Fitting a nanobody to an acidic face of cingulin

A helical surface crowded with carboxylates is an awkward place to bind. Covering those groups costs them their water, so a binder must supply polar partners while finding what hydrophobic surface lies between them. That is the problem on this target, a protein annotated as cingulin from Streptococcus.

Target sequence: MGQHIENKKDKLYEQLRSTQERYNAEYDKYLDEKRNFEEVMTETDDLYHSARQQIQDMEDYTVSCLRRSTEGAQLIHEFYDKVFQVQDNLEIEYRREREGVEEECSLLDKRFRKKSDKYDEELAHIRRDIYGEK

Starting nanobody: QVQLVESGGGLVQAGGSLRLSCAASGYTGINNVLGWFRQAPGKEREGVAAMRWGSGKTLYADSVKGRFTISRDKGKNTVYLQMDSLKPEDTATYYCAAAKYSPREESFKQWGQGTQVTVSS

A model of the two together, with the target as the first chain:
């Protein structure tokens, strides 16, 4: 009789430990994926800023060349219009990529919250079985 | 959505080299991850190398570090795996794969058909 009760408690303590280990592993996995999305966002921002700077440098150089002659100077307005179009397209692409990553990161948070709630409930149940007659 | 076609597999002696190619068709986003996986008979598929398309940042399995190099050609929309100092243990079917954002294996949703690499002793 005492040995049977002791064996049941031993199984419950092992279940508690195993469940906690699985929860910790899921949390570590979530943190790693979260860091991946943060890195992706940073890399996206860096690529955008680098591209913007390259466009500005090209614009500055080209305008300085066009100003050297009357014929070139007449083209400056059209050139600025073309650069504006390139910058606008870059902004659209950047916004699309950034928003996509942000959306996926939000879904990751939501999915982990659901898993966390389930683990909290499971752990609470096991603890009640160990420490209470509930 | 990307379609992937591998080429460059074959038979090579131990210590030799091969270069695998993976031609991607369709749009490859700047945040996409292109990767190489391999599976030997009776073994689980394992990641070999991966690269984020836009940044060029790379990851390698410990078993291939220093021997394999992943690279890309943006103009051809192609990723490569240069395999040097090949060992019989590298014998496997090699797959190209793409993931939208994460280099974790479960995130790779597009897969090529595979190309066989056989390394003889």
């Amino acid at each position: 009789m005492g040995q049977h009760i002791e064996n049941k408690k031993d199984k419950l303590y092992e279940q508690l430990r195993s469940t906690q280990e699985r929860y910790n592993a899921e949390y570590d996995k979530y943190l790693d994926e979260k860091r991946n999305f943060e890195e992706v966002m940073t890399e996206t921002d860096d690529l955008y800023h680098s591209a913007r700077q390259q466009i500005q440098d090209m614009e500055d150089y080209t305008v300085s060349c066009l100003r050297r002659s009357t014929e070139g100077a007449q083209l400056i307005h059209e050139f600025y219009d073309k650069v504006f179009q390139v910058q606008d397209n870059l902004e659209i692409e950047y916004r699309r990529e950034r928003e996509g990553v942000e959306e996926e990161c939000s879904l990751l948070d939501k999915r982990f919250r659901k898993k966390s709630d389930k683990y909290d409930e499971e752990l609470a149940h096991i603890r009640r079985d160990i420490y209470g007659e509930k | 959505q990307v379609q992937l076609v591998e080429s460059g597999g074959g038979l090579v002696q131990a210590g030799g080299s091969l270069r695998l190619s993976c031609a991607a068709s369709g749009y490859t986003g700047i945040n996409n991850v292109l990767g190489w996986f391999r599976q030997a008979p009776g073994k689980e598929r394992e990641g070999v190398a991966a690269m984020r398309w836009g940044s060029g940042k790379t990851l390698y399995a410990d078993s291939v570090k220093g021997r394999f190099t992943i690279s890309r050609d943006k103009g051809k929309n192609t990723v490569y795996l240069q395999m040097d100092s090949l060992k019989p243990e590298d014998t496997a079917t090699y797959y190209c794969a793409a993931a939208k954002y994460s280099p974790r294996e479960e995130s790779f949703k597009q897969w090529g058909q595979g190309t066989q690499v056989t390394v003889s002793s």

Numbering is sequential along each chain. Every structure here is computed, and every binding outcome is inferred from those models, with nothing measured. Each design is made from the best so far, the parent, and compared with it. Mutations are always in the nanobody.

We begin with N31S in CDR1, where the asparagine packs against target V40 and hydrogen-bonds to target T44 and E97. The variant is predicted to bind about as well as the parent. Serine keeps only the bond to E97, so the other two contacts seem dispensable. The parent stays.

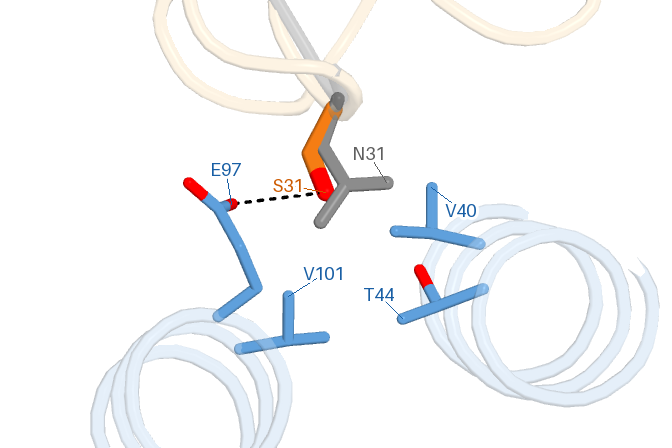
N31S beside target V40, T44, E97 and V101, with the old side chain gray, the new one orange and target residues blue. Only one of the repeated predictions is pictured each time, with dashes for its possible hydrogen bonds; only those that persist from model to model count as bonds in the text.

R104L, in CDR3, replaces an arginine that lies against target K29 and forms a salt bridge with target E33. Predicted affinity improves. Leucine packs on both residues, and the nanobody's E106 gains a salt bridge to K29. Removing a positive charge beside that lysine may let the new pair form. This design becomes the parent.

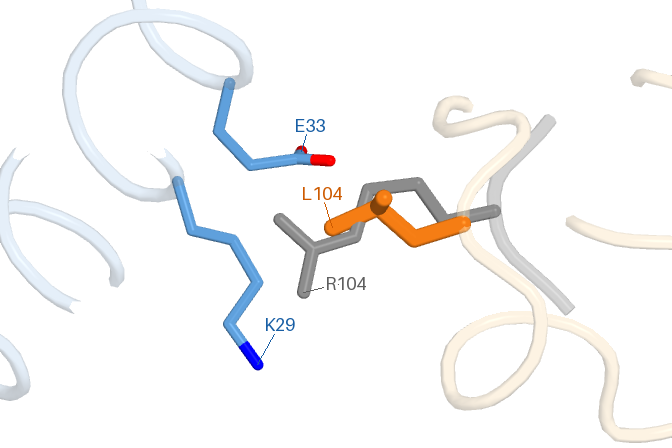
R104L with target K29 and E33.

L104A trims the leucine resting on target K29 and E33. The calculation leaves binding essentially unchanged. Alanine only grazes E33, which suggests that the earlier gain owes more to losing arginine than to leucine's packing. Leucine is retained.

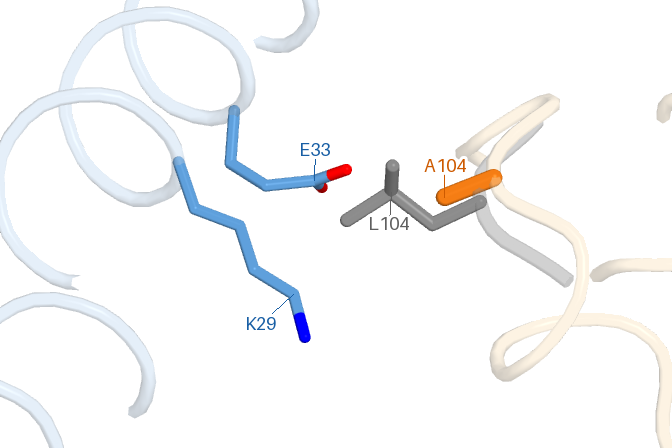
L104A with target K29 and E33.

E106M exchanges the CDR3 glutamate paired with target K29 for a neutral side chain. The variant loses much of its predicted affinity, and the model cannot place it reliably. As a lone mutation, it is good evidence that the glutamate matters, probably through that salt bridge.

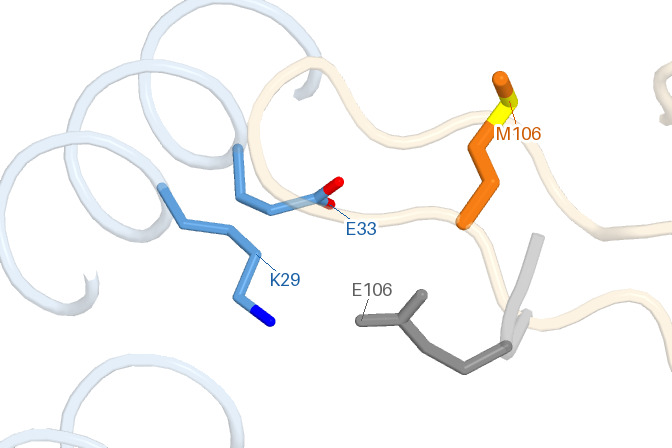
E106M laid onto the parent's pose, near target K29 and E33.

R52L+L104P alters two loops. In CDR2, R52 hydrogen-bonds to target N36 and pairs with target E43, while L104 covers target K29 and E33. The variant is expected to be far less able to bind, and has no settled position. Leucine cannot make arginine's polar contacts, and proline may distort CDR3; either could be responsible.

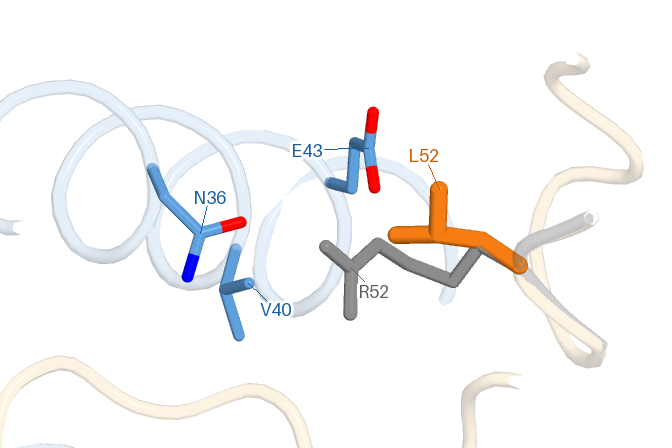
R52L laid onto the parent's pose, near target N36, V40 and E43.

R52H+L104H puts histidine at the same two positions, one facing target N36 and E43, the other target K29 and E33. Computed affinity falls sharply, with no dependable complex to inspect. Histidine is shorter than arginine and mostly neutral, so it is probably a poor partner for E43, though the change at 104 may contribute.

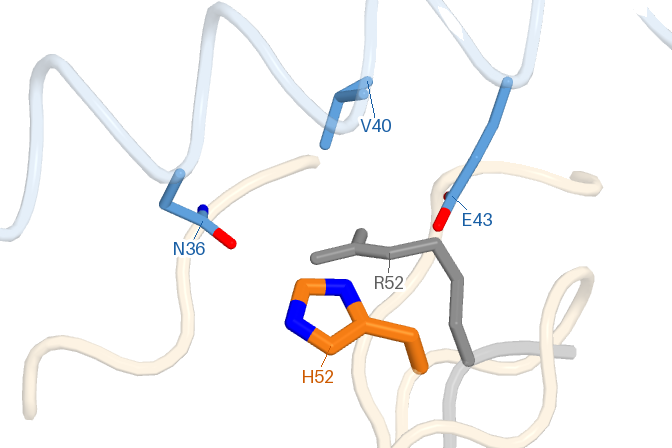
R52H with target N36, V40 and E43.

Y101D+P103G changes a CDR3 tyrosine packed against target F37, G100, V101 and E104, and a proline that just brushes target N36. Binding is predicted to weaken greatly, and the docking becomes uncertain. Aspartate would bring negative charge close to target E97 and E104, while glycine could loosen the loop.

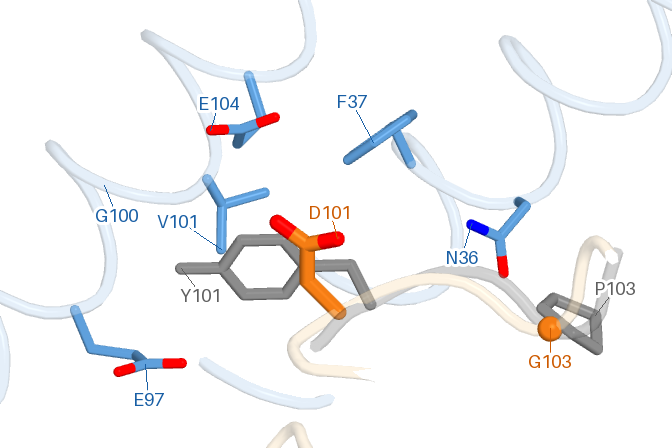
Y101D+P103G laid onto the parent's pose, near target N36, F37, E97, G100, V101 and E104.

S102G+L104I replaces the serine that hydrogen-bonds to target E33 and the leucine over target K29 and E33. Modelled affinity drops steeply, and no clear binding mode emerges. Since position 104 tolerates alanine, I suspect the missing hydroxyl, although isoleucine's branching could also strain the loop.

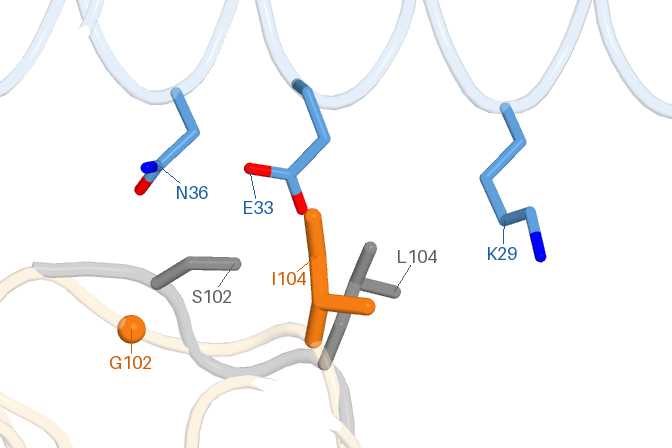
S102G+L104I laid onto the parent's pose, near target K29, E33 and N36.

Y101W+S102Q enlarges both the ring on target F37, G100, V101 and E104 and the serine bonded to target E33. We expect this variant to bind far less well. Its placement is unreliable, so crowding or a lost hydrogen bond can only be guesses.

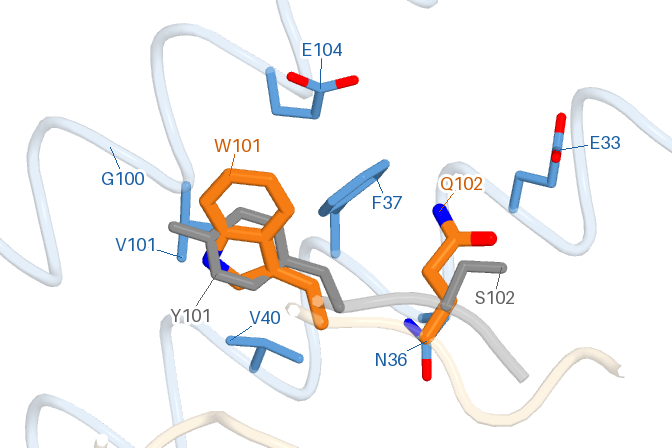
Y101W+S102Q with target E33, N36, F37, V40, G100, V101 and E104.

Y101F+L104M removes the hydroxyl from that same tyrosine and puts methionine in place of the leucine on target K29 and E33. Predicted affinity is reduced, though less severely, and the pose is again doubtful. A wholly nonpolar ring may sit poorly among the target's glutamates, but methionine's effect cannot be separated out.

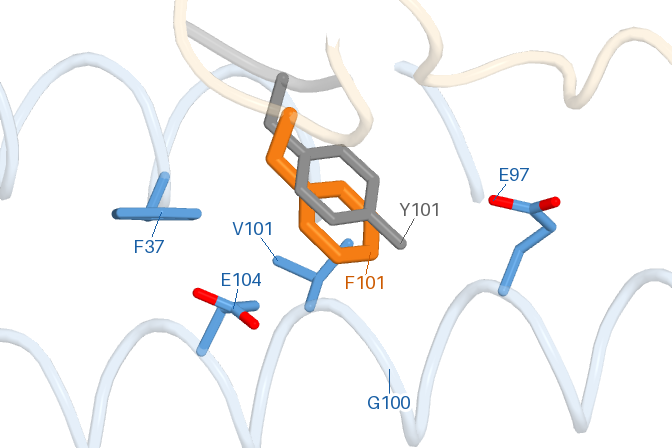
Y101F with target F37, E97, G100, V101 and E104.

N31A+K57D changes the asparagine touching target V40, T44 and E97, and a CDR2 lysine salt-bridged to target E39. The models point to much weaker binding, without a convincing complex. Aspartate would turn attraction to E39 into repulsion, and alanine cannot offer the side-chain hydrogen bond that serine can at 31. Both may count.

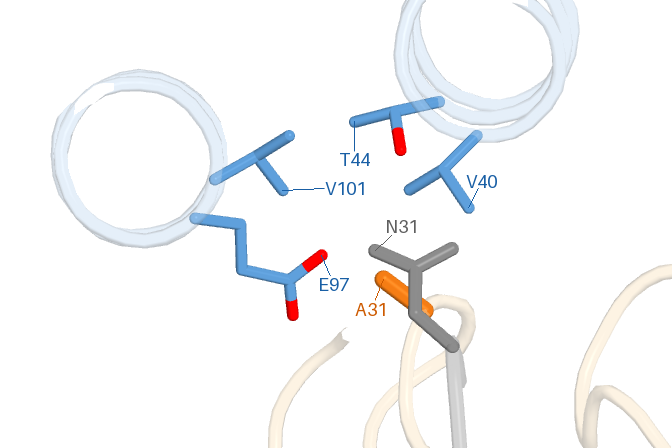
N31A with target V40, T44, E97 and V101.

S102T+E106Y alters the nanobody's partners for target E33 and K29, respectively. The variant suffers a large predicted loss of affinity and finds no well-defined position. Losing the glutamate could suffice, as with E106M, so we learn little about threonine.

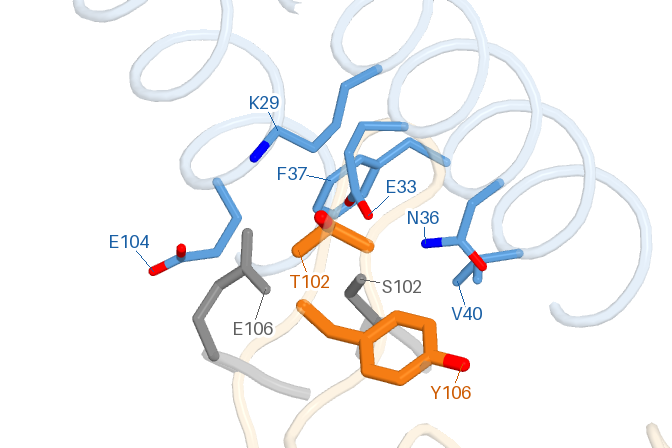
S102T+E106Y laid onto the parent's pose, near target K29, E33, N36, F37, V40 and E104.

Y101R+S107K brings two positive charges into CDR3, replacing the tyrosine on target F37, G100, V101 and E104 and a serine with no consistent contact. The variant is predicted to be far better able to bind. Arginine gives up F37 but still packs on target G100 and V101, forms salt bridges with target E97 and E104, and makes a backbone hydrogen bond to target N36. The nanobody's S55 also picks up contact with target E43. K107 sits near a like charge, target R111, so arginine looks the likelier source of the gain, though neither mutation is tested alone. Both pass into the new parent.

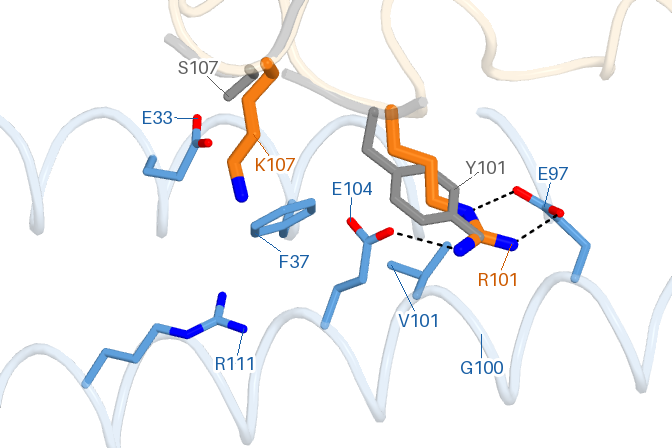
Y101R+S107K with target E33, F37, E97, G100, V101, E104 and R111.

S102V swaps the serine bonded to target E33 for a branched hydrophobe. Computed affinity is badly compromised. Valine packs on target F37 and the nanobody's K107 now pairs with E33, but the serine's hydrogen bond is gone, as are R101's backbone bond to target N36 and R52's packing on target V40. The serine may help hold the loop in register, which would fit the poor showing of every design that replaces it.

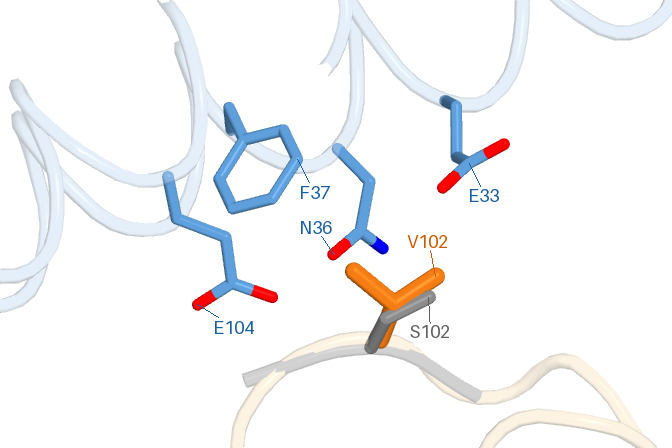
S102V with target E33, N36, F37 and E104.

G54L+L104P changes a CDR2 glycine that skims target L47, along with the leucine on target K29 and E33. Binding is predicted to be much weaker, and the arrangement is unresolved. Either mutation could disturb a loop backbone, and proline at 104 accompanies a large loss in both designs that carry it.

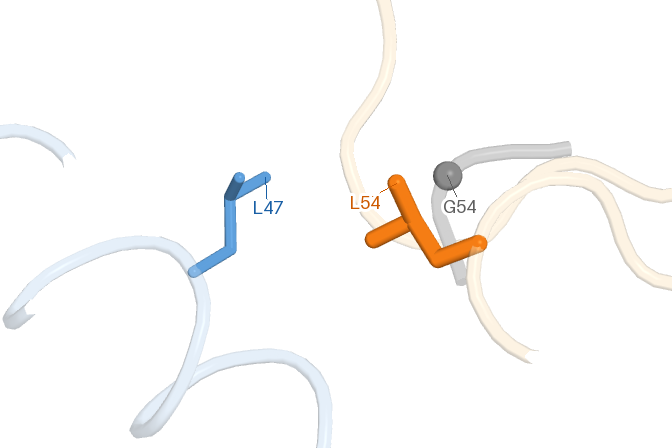
G54L with target L47.

T28I+S55Y replaces a CDR1 threonine with no steady contact and the CDR2 serine that touches and hydrogen-bonds to target E43. The variant gains predicted affinity. Tyrosine loses that bond but packs across target E43 and L47, while isoleucine still makes no lasting contact. The broader packing is the likely explanation, although an indirect effect of T28I remains possible. Both are kept.

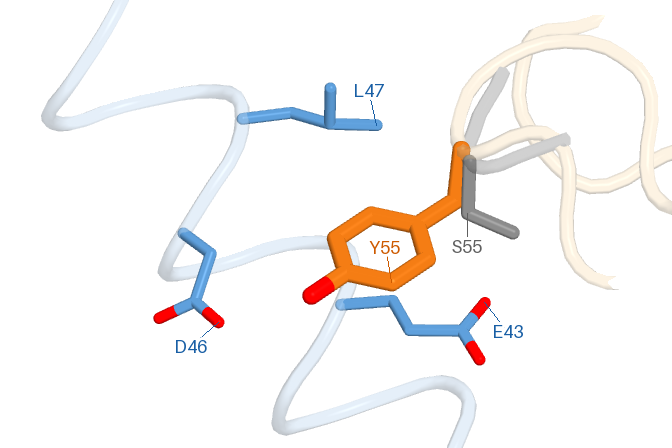
S55Y with target E43, D46 and L47.

This last design is the best overall. It carries T28I+S55Y+Y101R+R104L+S107K, has a confidently modelled interface, and is predicted to bind far better than the starting nanobody.

Final nanobody: QVQLVESGGGLVQAGGSLRLSCAASGYIGINNVLGWFRQAPGKEREGVAAMRWGYGKTLYADSVKGRFTISRDKGKNTVYLQMDSLKPEDTATYYCAAAKRSPLEEKFKQWGQGTQVTVSS

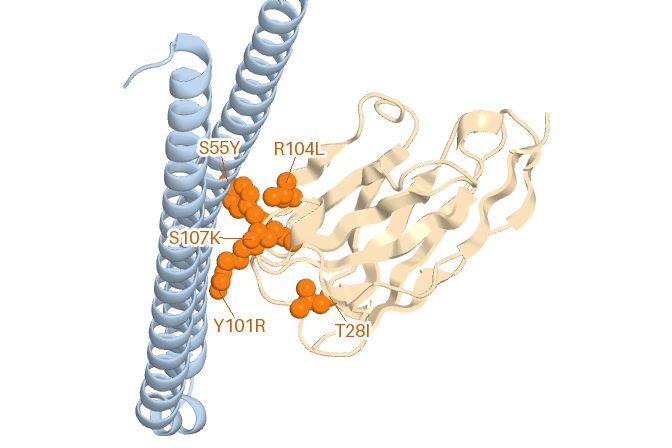
The final complex, with the target pale blue, the nanobody pale orange and side chains that differ from the start as orange spheres.

On this target, the predictions favor charges matched to their local partners. The nanobody's R101 spans target E97 and E104 while packing on the surface between them, and its R52 and K57 serve target E39 and E43. Near target K29 the preference reverses, with glutamate favored at nanobody position 106 and neutral leucine or alanine preferred to arginine at 104. Small polar side chains suit positions 102 and 31: serine at 102 for target E33, and asparagine or serine at 31 for target E97. Target L47 offers hydrophobic packing to the nanobody's I30 and Y55.

The models argue most directly against removing the nanobody's E106 or putting valine at 102. With less certainty, since these changes come only in pairs, they also discourage acids at 57 or 101, replacing R52, and proline at 104.